Changing a minibinder against a bacterial MobA/MobL family protein

The target is a bacterial MobA/MobL family protein, or possibly one domain of it: MEFTNIYAPENTKSVLLDRNQLWNSVEKTERKKNALLAREFEIAFPSELNAQQRKKMLDELCQNLVKKHGVIVDAAIHAPHTDGGSDERNYHAHIMFTTRAIDPQTGNFSAKKYRDFSRDSGTKTVCHWRESFADLTNQHLE

The starting design is a 67-residue minibinder: MKLEFLREFKRKDKVFRVYKVIDGKRTFYKLKIILAEDLNGRPAFALSLYPTNPLDIVDKIAEEYLN

A model of the two together, with the target as the first chain:
């Protein structure tokens, strides 16, 4: 693992900024049958980027996720390896994020799930992030 | 943490991959949806979903995402 970080809204309670406590809290909160614990974007970096450039691109993408959706993001960069399908010949990132936003007044998860990723809006939201990834990739190749 | 590839399927021109995730004593599932490929046909952008339940429901989750 080359790099890992947690990104969160400014008023997030400190217990949610520790990776183990964050995901334990999510597991306790998302108890309904057929619920989602998390969503994750997985991206492949261009082979032209170095470690500092990969970190910078990831920071921008994750900060934009937090800004737009108010979720907590737990992201990591991994070196190329063949695991479960041999599709990851490039450096890649796993960008895991919560299904609930943080309530800015309490610093805890909102009682309501963020709707941008579900129902009819979900496909449009994911398309936006796919396009954002493509745009960021081109910007960082310059 | 270990990923065990279980199966791959295609619906409405999207590729879905199902994994079993083993993290110590915890076992759960990951549904990965390939949304873009690079020039060599390798995955470049994917959405993964982590359901709470074991996965006679994975096909239902995939259909809900597509609709």
């Amino acid at each position: 693992m080359e790099f890992t970080n947690i990104y969160a809204p400014e008023n997030t309670k400190s217990v949610l900024l520790d990776r183990n406590q964050l995901w334990n809290s999510v597991e306790k909160t998302e108890r309904k049958k057929n619920a989602l614990l998390a969503r994750e974007f997985e991206i492949a970096f261009p082979s032209e980027l170095n470690a500092q450039q990969r970190k910078k691109m990831l920071d921008e993408l994750c900060q934009n996720l937090v800004k737009k959706h108010g979720v907590i993001v737990d992201a990591a960069i991994h070196a190329p390896h063949t695991d479960g399908g041999s599709d990851e010949r490039n450096y890649h990132a796993h960008i895991m994020f919560t299904t609930r936003a943080i309530d800015p007044q309490t610093g805890n998860f909102s009682a309501k799930k963020y709707r941008d990723f579900s129902r009819d809006s979900g496909t449009k939201t994911v398309c936006h992030w796919r396009e954002s990834f493509a745009d960021l990739t081109n910007q960082h190749l310059e | 943490m270990k990923l065990e590839f279980l199966r791959e399927f295609k619906r409405k021109d999207k590729v879905f991959r199902v994994y079993k995730v083993i993290d110590g004593k915890r076992t759960f599932y990951k549904l990965k949806i390939i949304l873009a490929e690079d020039l060599n046909g390798r995955p470049a952008f994917a959405l993964s979903l982590y359901p709470t339940n074991p996965l006679d429901i994975v096909d239902k989750i995939a259909e809900e995402y597509l609709n």

All structures and binding effects here come from computation, and none is measured.

The binder's fourth strand runs along the target's strand from Leu37 to Ala44, paired through backbone hydrogen bonds. Binder Phe45 rests against target Phe41, Ile43, Trp129, Arg130 and Phe133, while binder Lys30 and Lys32 form salt bridges with nearby target glutamates. This design is the first lead. Every change below is made in the binder, and each mutant is compared with the current lead.

The first mutant is Pro43→Arg + Ala44→Met + Tyr65→Thr. Pro43 touches target Asp87, Ala44 pairs with the backbone of target Ala44, and Tyr65 lies against target Val126. Predicted affinity falls. The pose shifts: Arg43 takes over the backbone pairing, and Met44 enters the hydrophobic patch around target Phe41 and Trp129. This slip along the strand may be the cost.

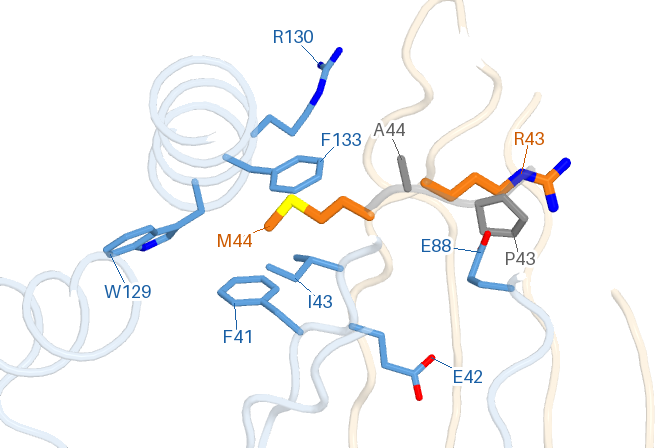
Ala44→Met and Pro43→Arg near target Phe41, Ile43 and Trp129, with old side chains gray, new ones orange and target residues blue. The close-ups each come from a single predicted structure, whose polar contacts are dashed; the text follows the consensus of the predictions, so the two can differ.

Next is Arg17→Tyr + Lys32→Leu + Ala44→Tyr. Arg17 forms a salt bridge with target Asp87, Lys32 does so with Glu42 and Glu88, and Ala44 pairs with the target strand. This mutant is predicted to bind far more weakly. It has no reliable pose, so removing positive charge beside an acidic surface is only a possible explanation.

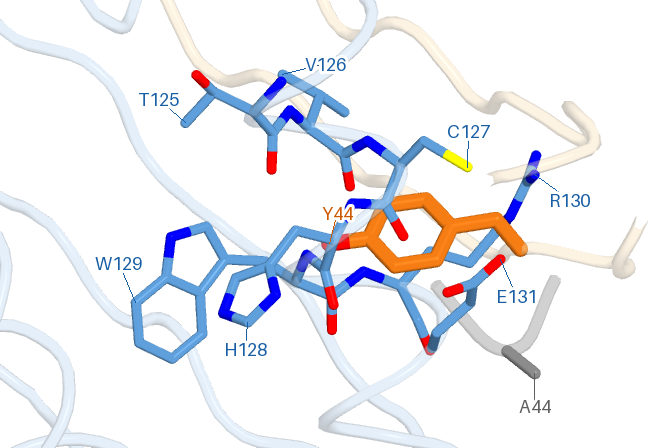
Ala44→Tyr, with the mutant laid onto the earlier pose, near target Val126, Trp129 and Arg130.

Leu35→Val + Phe45→Tyr alters a residue whose backbone hydrogen-bonds to target Arg130, along with the ring in the hydrophobic patch. The pair is expected to reduce affinity. Val35 touches target Val126, and Tyr45 hydrogen-bonds to the target helix backbone but loses Trp129 and Phe133. The hydroxyl may draw the ring out of its nonpolar seat.

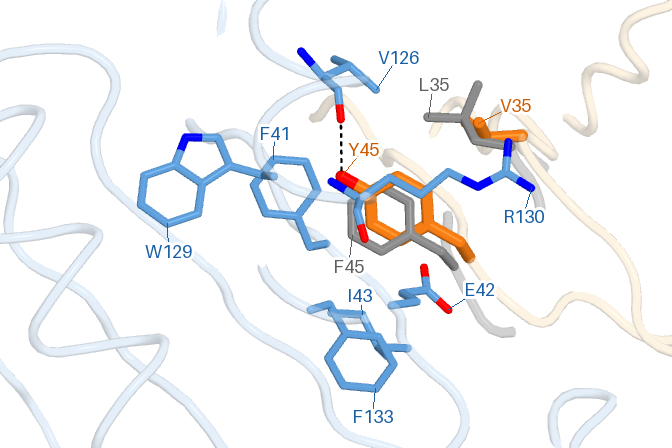
Phe45→Tyr and Leu35→Val beside target Phe41, Val126, Trp129 and Phe133.

In Phe28→Tyr + Pro43→Phe, the third-strand Phe28 has no consistent target contact, and the loop residue Pro43 touches target Asp87. Predicted affinity rises, and this becomes the current lead. Tyr28 now meets target Leu37, while Phe43 only grazes target Ala44. Extra nonpolar contact may help, though neither change can be credited alone.

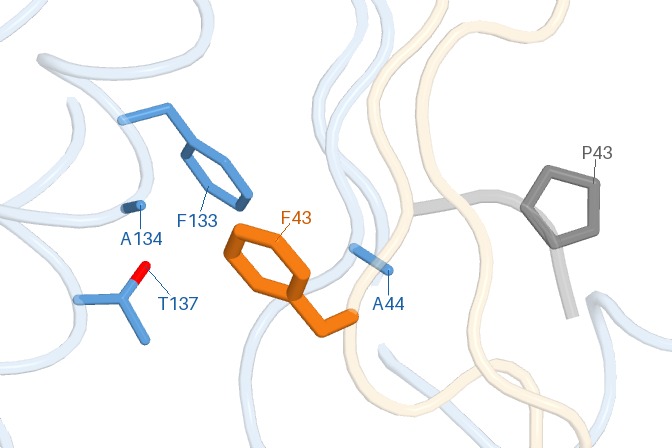
Pro43→Phe, with the old binder laid onto the new pose, near target Ala44, Phe133 and Ala134.

Leu35→Pro + Ala44→Phe + Pro51→Tyr follows. In the current lead, Leu35 brushes target Val126 and Arg130, Ala44 offers backbone pairing, and Pro51 touches target Leu36. The mutant is predicted to bind more tightly, and all three changes carry forward. Pro35 rests on target Arg130, Phe44 keeps the pairing while covering Glu42 and Asp87, and Tyr51 spans Ala35 and Leu36. Rings at both ends of the binder strand plausibly bury more surface.

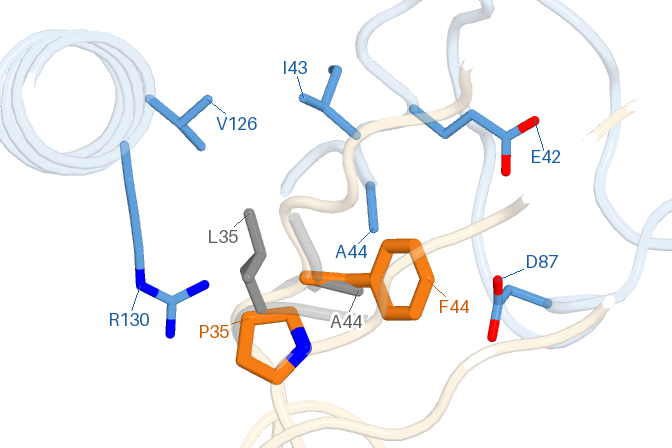
Ala44→Phe and Leu35→Pro beside target Glu42, Asp87 and Arg130.

Phe44→Tyr + Leu47→Arg + Pro54→His replaces the ring over target Glu42 and Asp87, a leucine against target Phe41, and a loop proline grazing target Asn34. Predicted affinity falls. Tyr44 loses target Asp87, Arg47 lies against Phe41 and Val126, and His54 makes a backbone hydrogen bond to Asn34. Placing a charge between nonpolar side chains is one likely penalty.

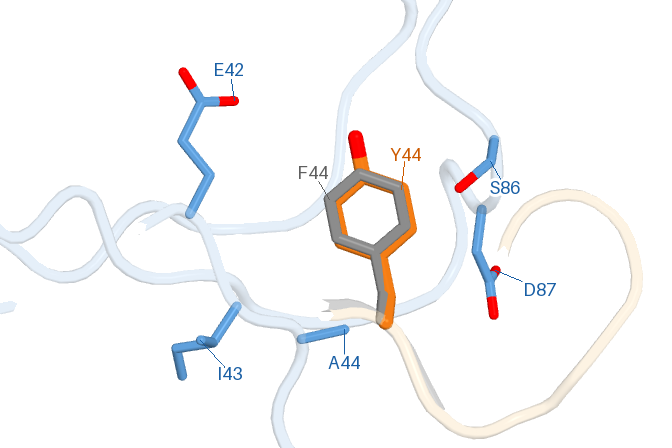
Phe44→Tyr near target Glu42, Ile43, Ala44 and Asp87.

Tyr19→Trp + Leu47→Phe pairs a second-strand position lacking stable target contact with the leucine on target Phe41. Predicted affinity is about the same, and the current lead stays. Trp19 finds no partner, whereas Phe47 adds target Arg39, Phe117 and Val126. The site seems to accept a larger hydrophobic group without an evident reward.

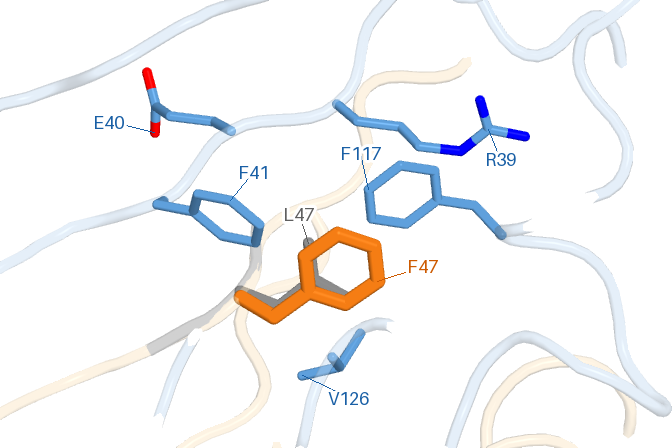
Leu47→Phe among target Arg39, Phe41, Phe117 and Val126.

Then comes Glu37→Asp + Glu64→Asp + Leu66→Tyr. Glu37, in the binder's first helix, forms a salt bridge with target Arg130. Near the C-terminus, Glu64 skims target Thr123 and Leu66 has no regular partner. These changes are expected to reduce affinity. Asp37 loses the bridge, probably because it is too short, and Asp64 and Tyr66 only brush target Arg119.

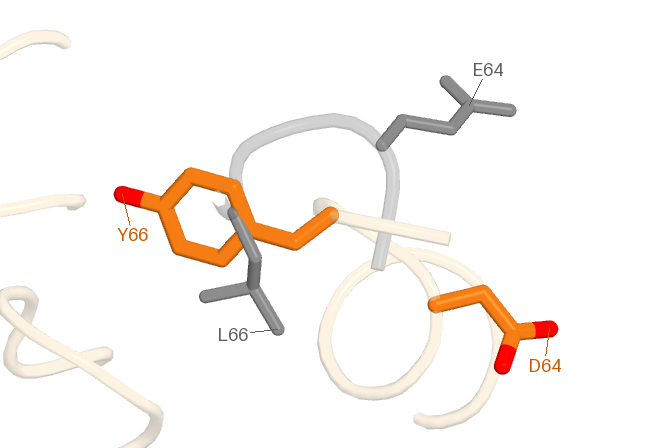
Glu64→Asp and Leu66→Tyr, with the old binder laid onto the new pose and no target residue close enough to draw.

In Arg26→Asp + Phe45→Tyr, the third-strand Arg26 engages target Asn24 and Glu27, and Phe45 occupies the hydrophobic patch. The mutant is predicted to bind more weakly. Asp26 puts a negative charge beside target Glu27, and of that patch Tyr45 retains only Arg130. Repulsion and lost burial could both contribute.

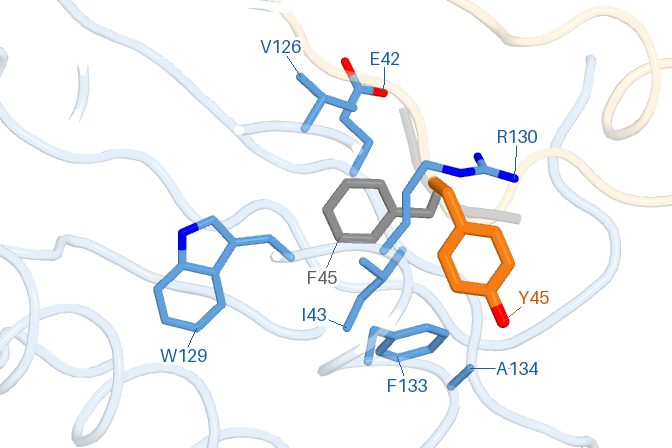
Phe45→Tyr near target Ile43, Trp129, Arg130 and Phe133.

Ala46→Ser + Leu49→Thr + Tyr51→Leu lies entirely in the paired strand. Ala46 bonds to the backbone of target Glu42, Leu49 touches target Leu36 and Arg39, and Tyr51 covers target Ala35 and Leu36. Predicted affinity drops. Ser46 preserves the pairing, but Thr49 and Leu51 reach only Leu36, suggesting that the smaller side chains cover too little.

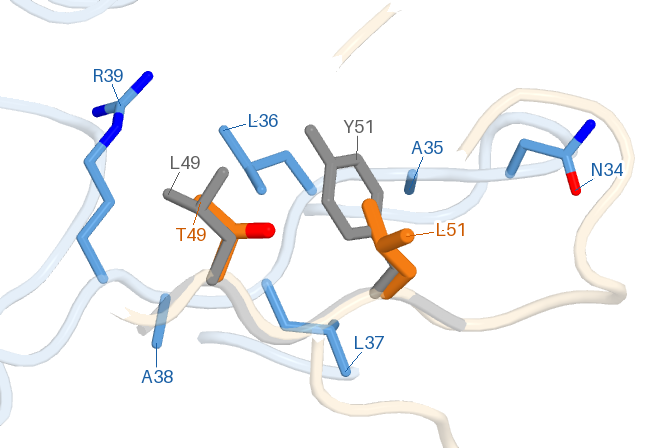
Tyr51→Leu and Leu49→Thr beside target Ala35, Leu36 and Arg39.

Tyr19→Asn + Leu47→Asn + Leu49→Met changes the unpartnered Tyr19 and the leucines resting on target Phe41, Leu36 and Arg39. Weaker binding is predicted. Asn19 stays out of contact, Asn47 trades target Phe41 for Val126, and Met49 loses Arg39. As with arginine, a polar residue at binder position 47 may suit its oily surroundings poorly.

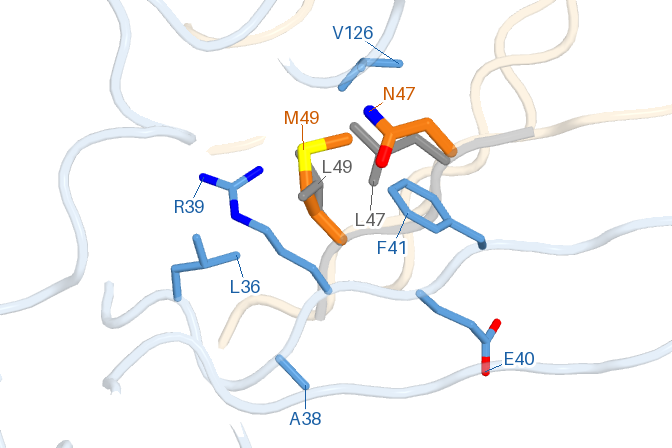
Leu49→Met and Leu47→Asn near target Leu36, Arg39, Phe41 and Val126.

Phe44→Leu + Tyr51→Pro removes the rings over target Glu42 and Asp87 and over target Ala35 and Leu36. This is expected to reduce affinity. Leu44 touches only target Ala44, Pro51 only Leu36, and binder Lys32 loses its bridge to target Asp87. The result supports a role for at least one of these rings.

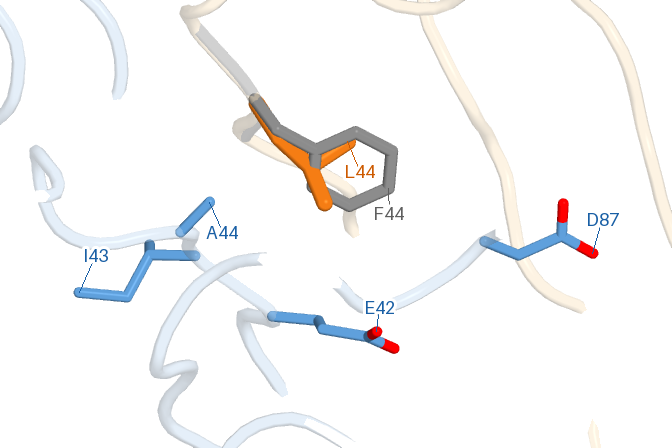
Phe44→Leu near target Glu42, Ala44 and Asp87.

Phe43→Met + Phe44→Leu replaces neighboring rings. In the current lead, Phe43 lies against target Arg130, Phe133 and Ala134, and Phe44 against Glu42 and Asp87. Predicted affinity falls. Met43 keeps the same partners, while Leu44 again gives up both acidic residues. That makes position 44 the likelier cause, although it is not isolated.

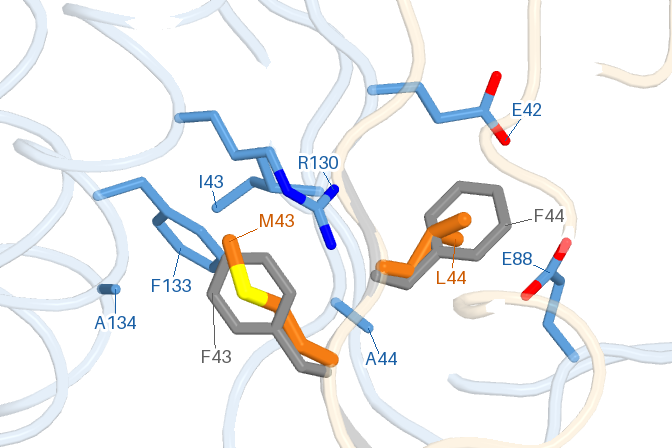
Phe44→Leu and Phe43→Met near target Glu42, Asp87, Arg130 and Phe133.

Tyr19→Phe + Phe43→Tyr + Tyr51→Phe adds or removes hydroxyls. Tyr19 has no stable partner, Phe43 sits on the target helix around Phe133, and Tyr51 covers target Ala35 and Leu36. The mutant is predicted to bind more weakly. Phe19 remains unengaged. Tyr43 hydrogen-bonds to target Asn138 and touches Thr137 but leaves Arg130 and Ala134, and Phe51 loses Ala35. The new bond apparently fails to repay the lost packing.

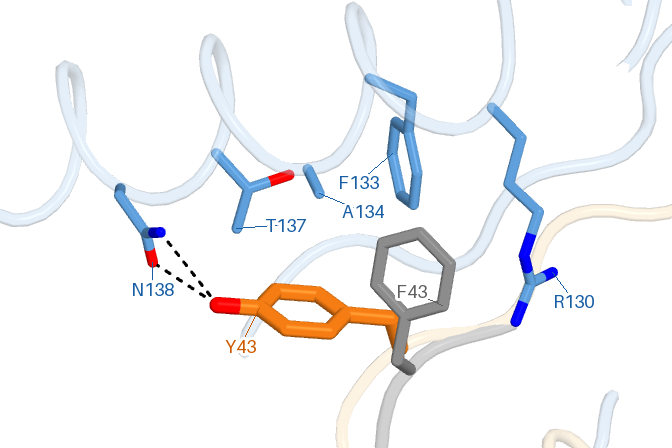
Phe43→Tyr beside target Arg130, Phe133, Thr137 and Asn138.

In Tyr28→Ile + Tyr50→Phe, Tyr28 touches target Leu37, while Tyr50 lies over target Ala38, Glu40 and Met96 and hydrogen-bonds to Glu40. Predicted affinity is essentially unchanged, and the current lead is kept. Both replacements retain the packing, and Phe50 gives up the bond to Glu40. Nonpolar contact appears to matter more here than either hydroxyl.

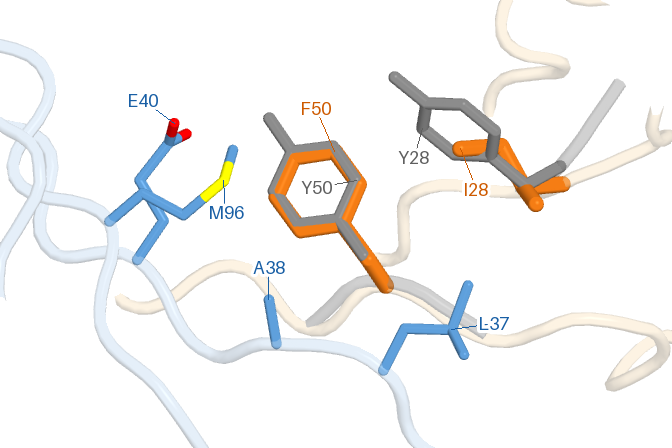
Tyr50→Phe and Tyr28→Ile near target Leu37, Ala38, Glu40 and Met96.

Ala46→Met + Tyr50→Leu alters the alanine paired with target Glu42 and the ring over target Ala38, Glu40 and Met96. The changes are expected to reduce affinity. Met46 leans on target Glu42 while binder Lys32 loses its packing there and its bridge to Asp87, and Leu50 no longer touches Glu40. Crowding of the lysine, loss of the ring, or both may be responsible.

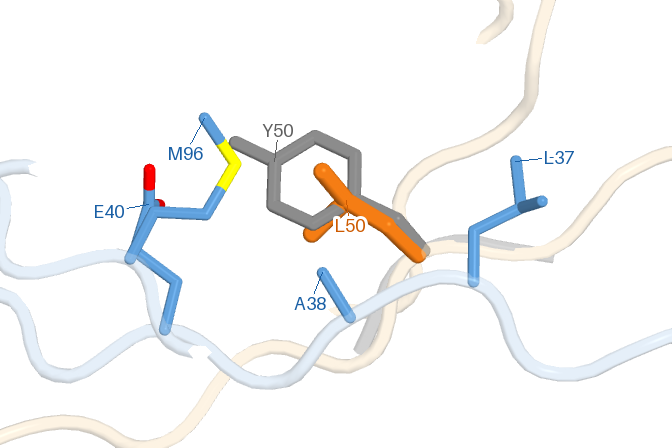
Tyr50→Leu beside target Ala38, Glu40 and Met96.

The best design overall carries Phe28→Tyr + Leu35→Pro + Pro43→Phe + Ala44→Phe + Pro51→Tyr. It is predicted to bind far more tightly than the start, with a confidently modelled interface: MKLEFLREFKRKDKVFRVYKVIDGKRTYYKLKIIPAEDLNGRFFFALSLYYTNPLDIVDKIAEEYLN

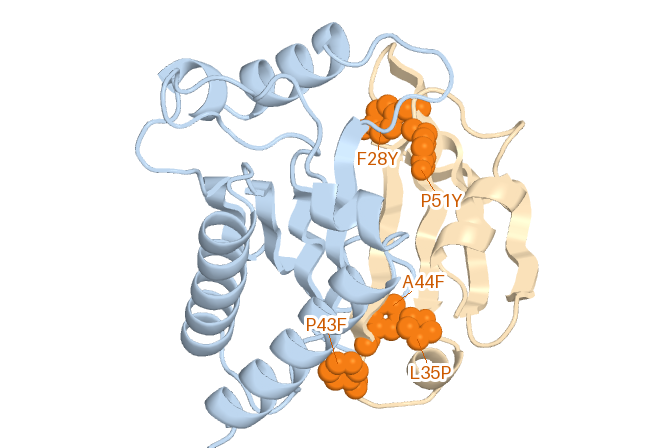
The whole final complex, with the target pale blue, the binder pale orange and side chains that differ from the start as orange spheres.

For this target, the predictions favor a binder strand paired with target Leu37 to Ala44 and lined with mostly hydrophobic side chains. On the binder, they favor phenylalanine at 45 in the Phe41, Trp129 and Phe133 patch, at 43 against the helix, and at 44 over Glu42 and Asp87. Position 47 suits leucine or phenylalanine, 49 leucine, 50 an aromatic ring and 51 tyrosine, while 28 accepts tyrosine or isoleucine. Around this core, they favor binder Arg26, Lys30 and Lys32 facing target acids, and binder Glu37 reaching target Arg130.

Since every mutant combines changes, the cautions are inferences. The predictions argue against tyrosine at binder positions 43 to 45, polar residues at 47, smaller side chains at 44, 50 or 51, and shortening, removing or reversing the charged groups that form salt bridges.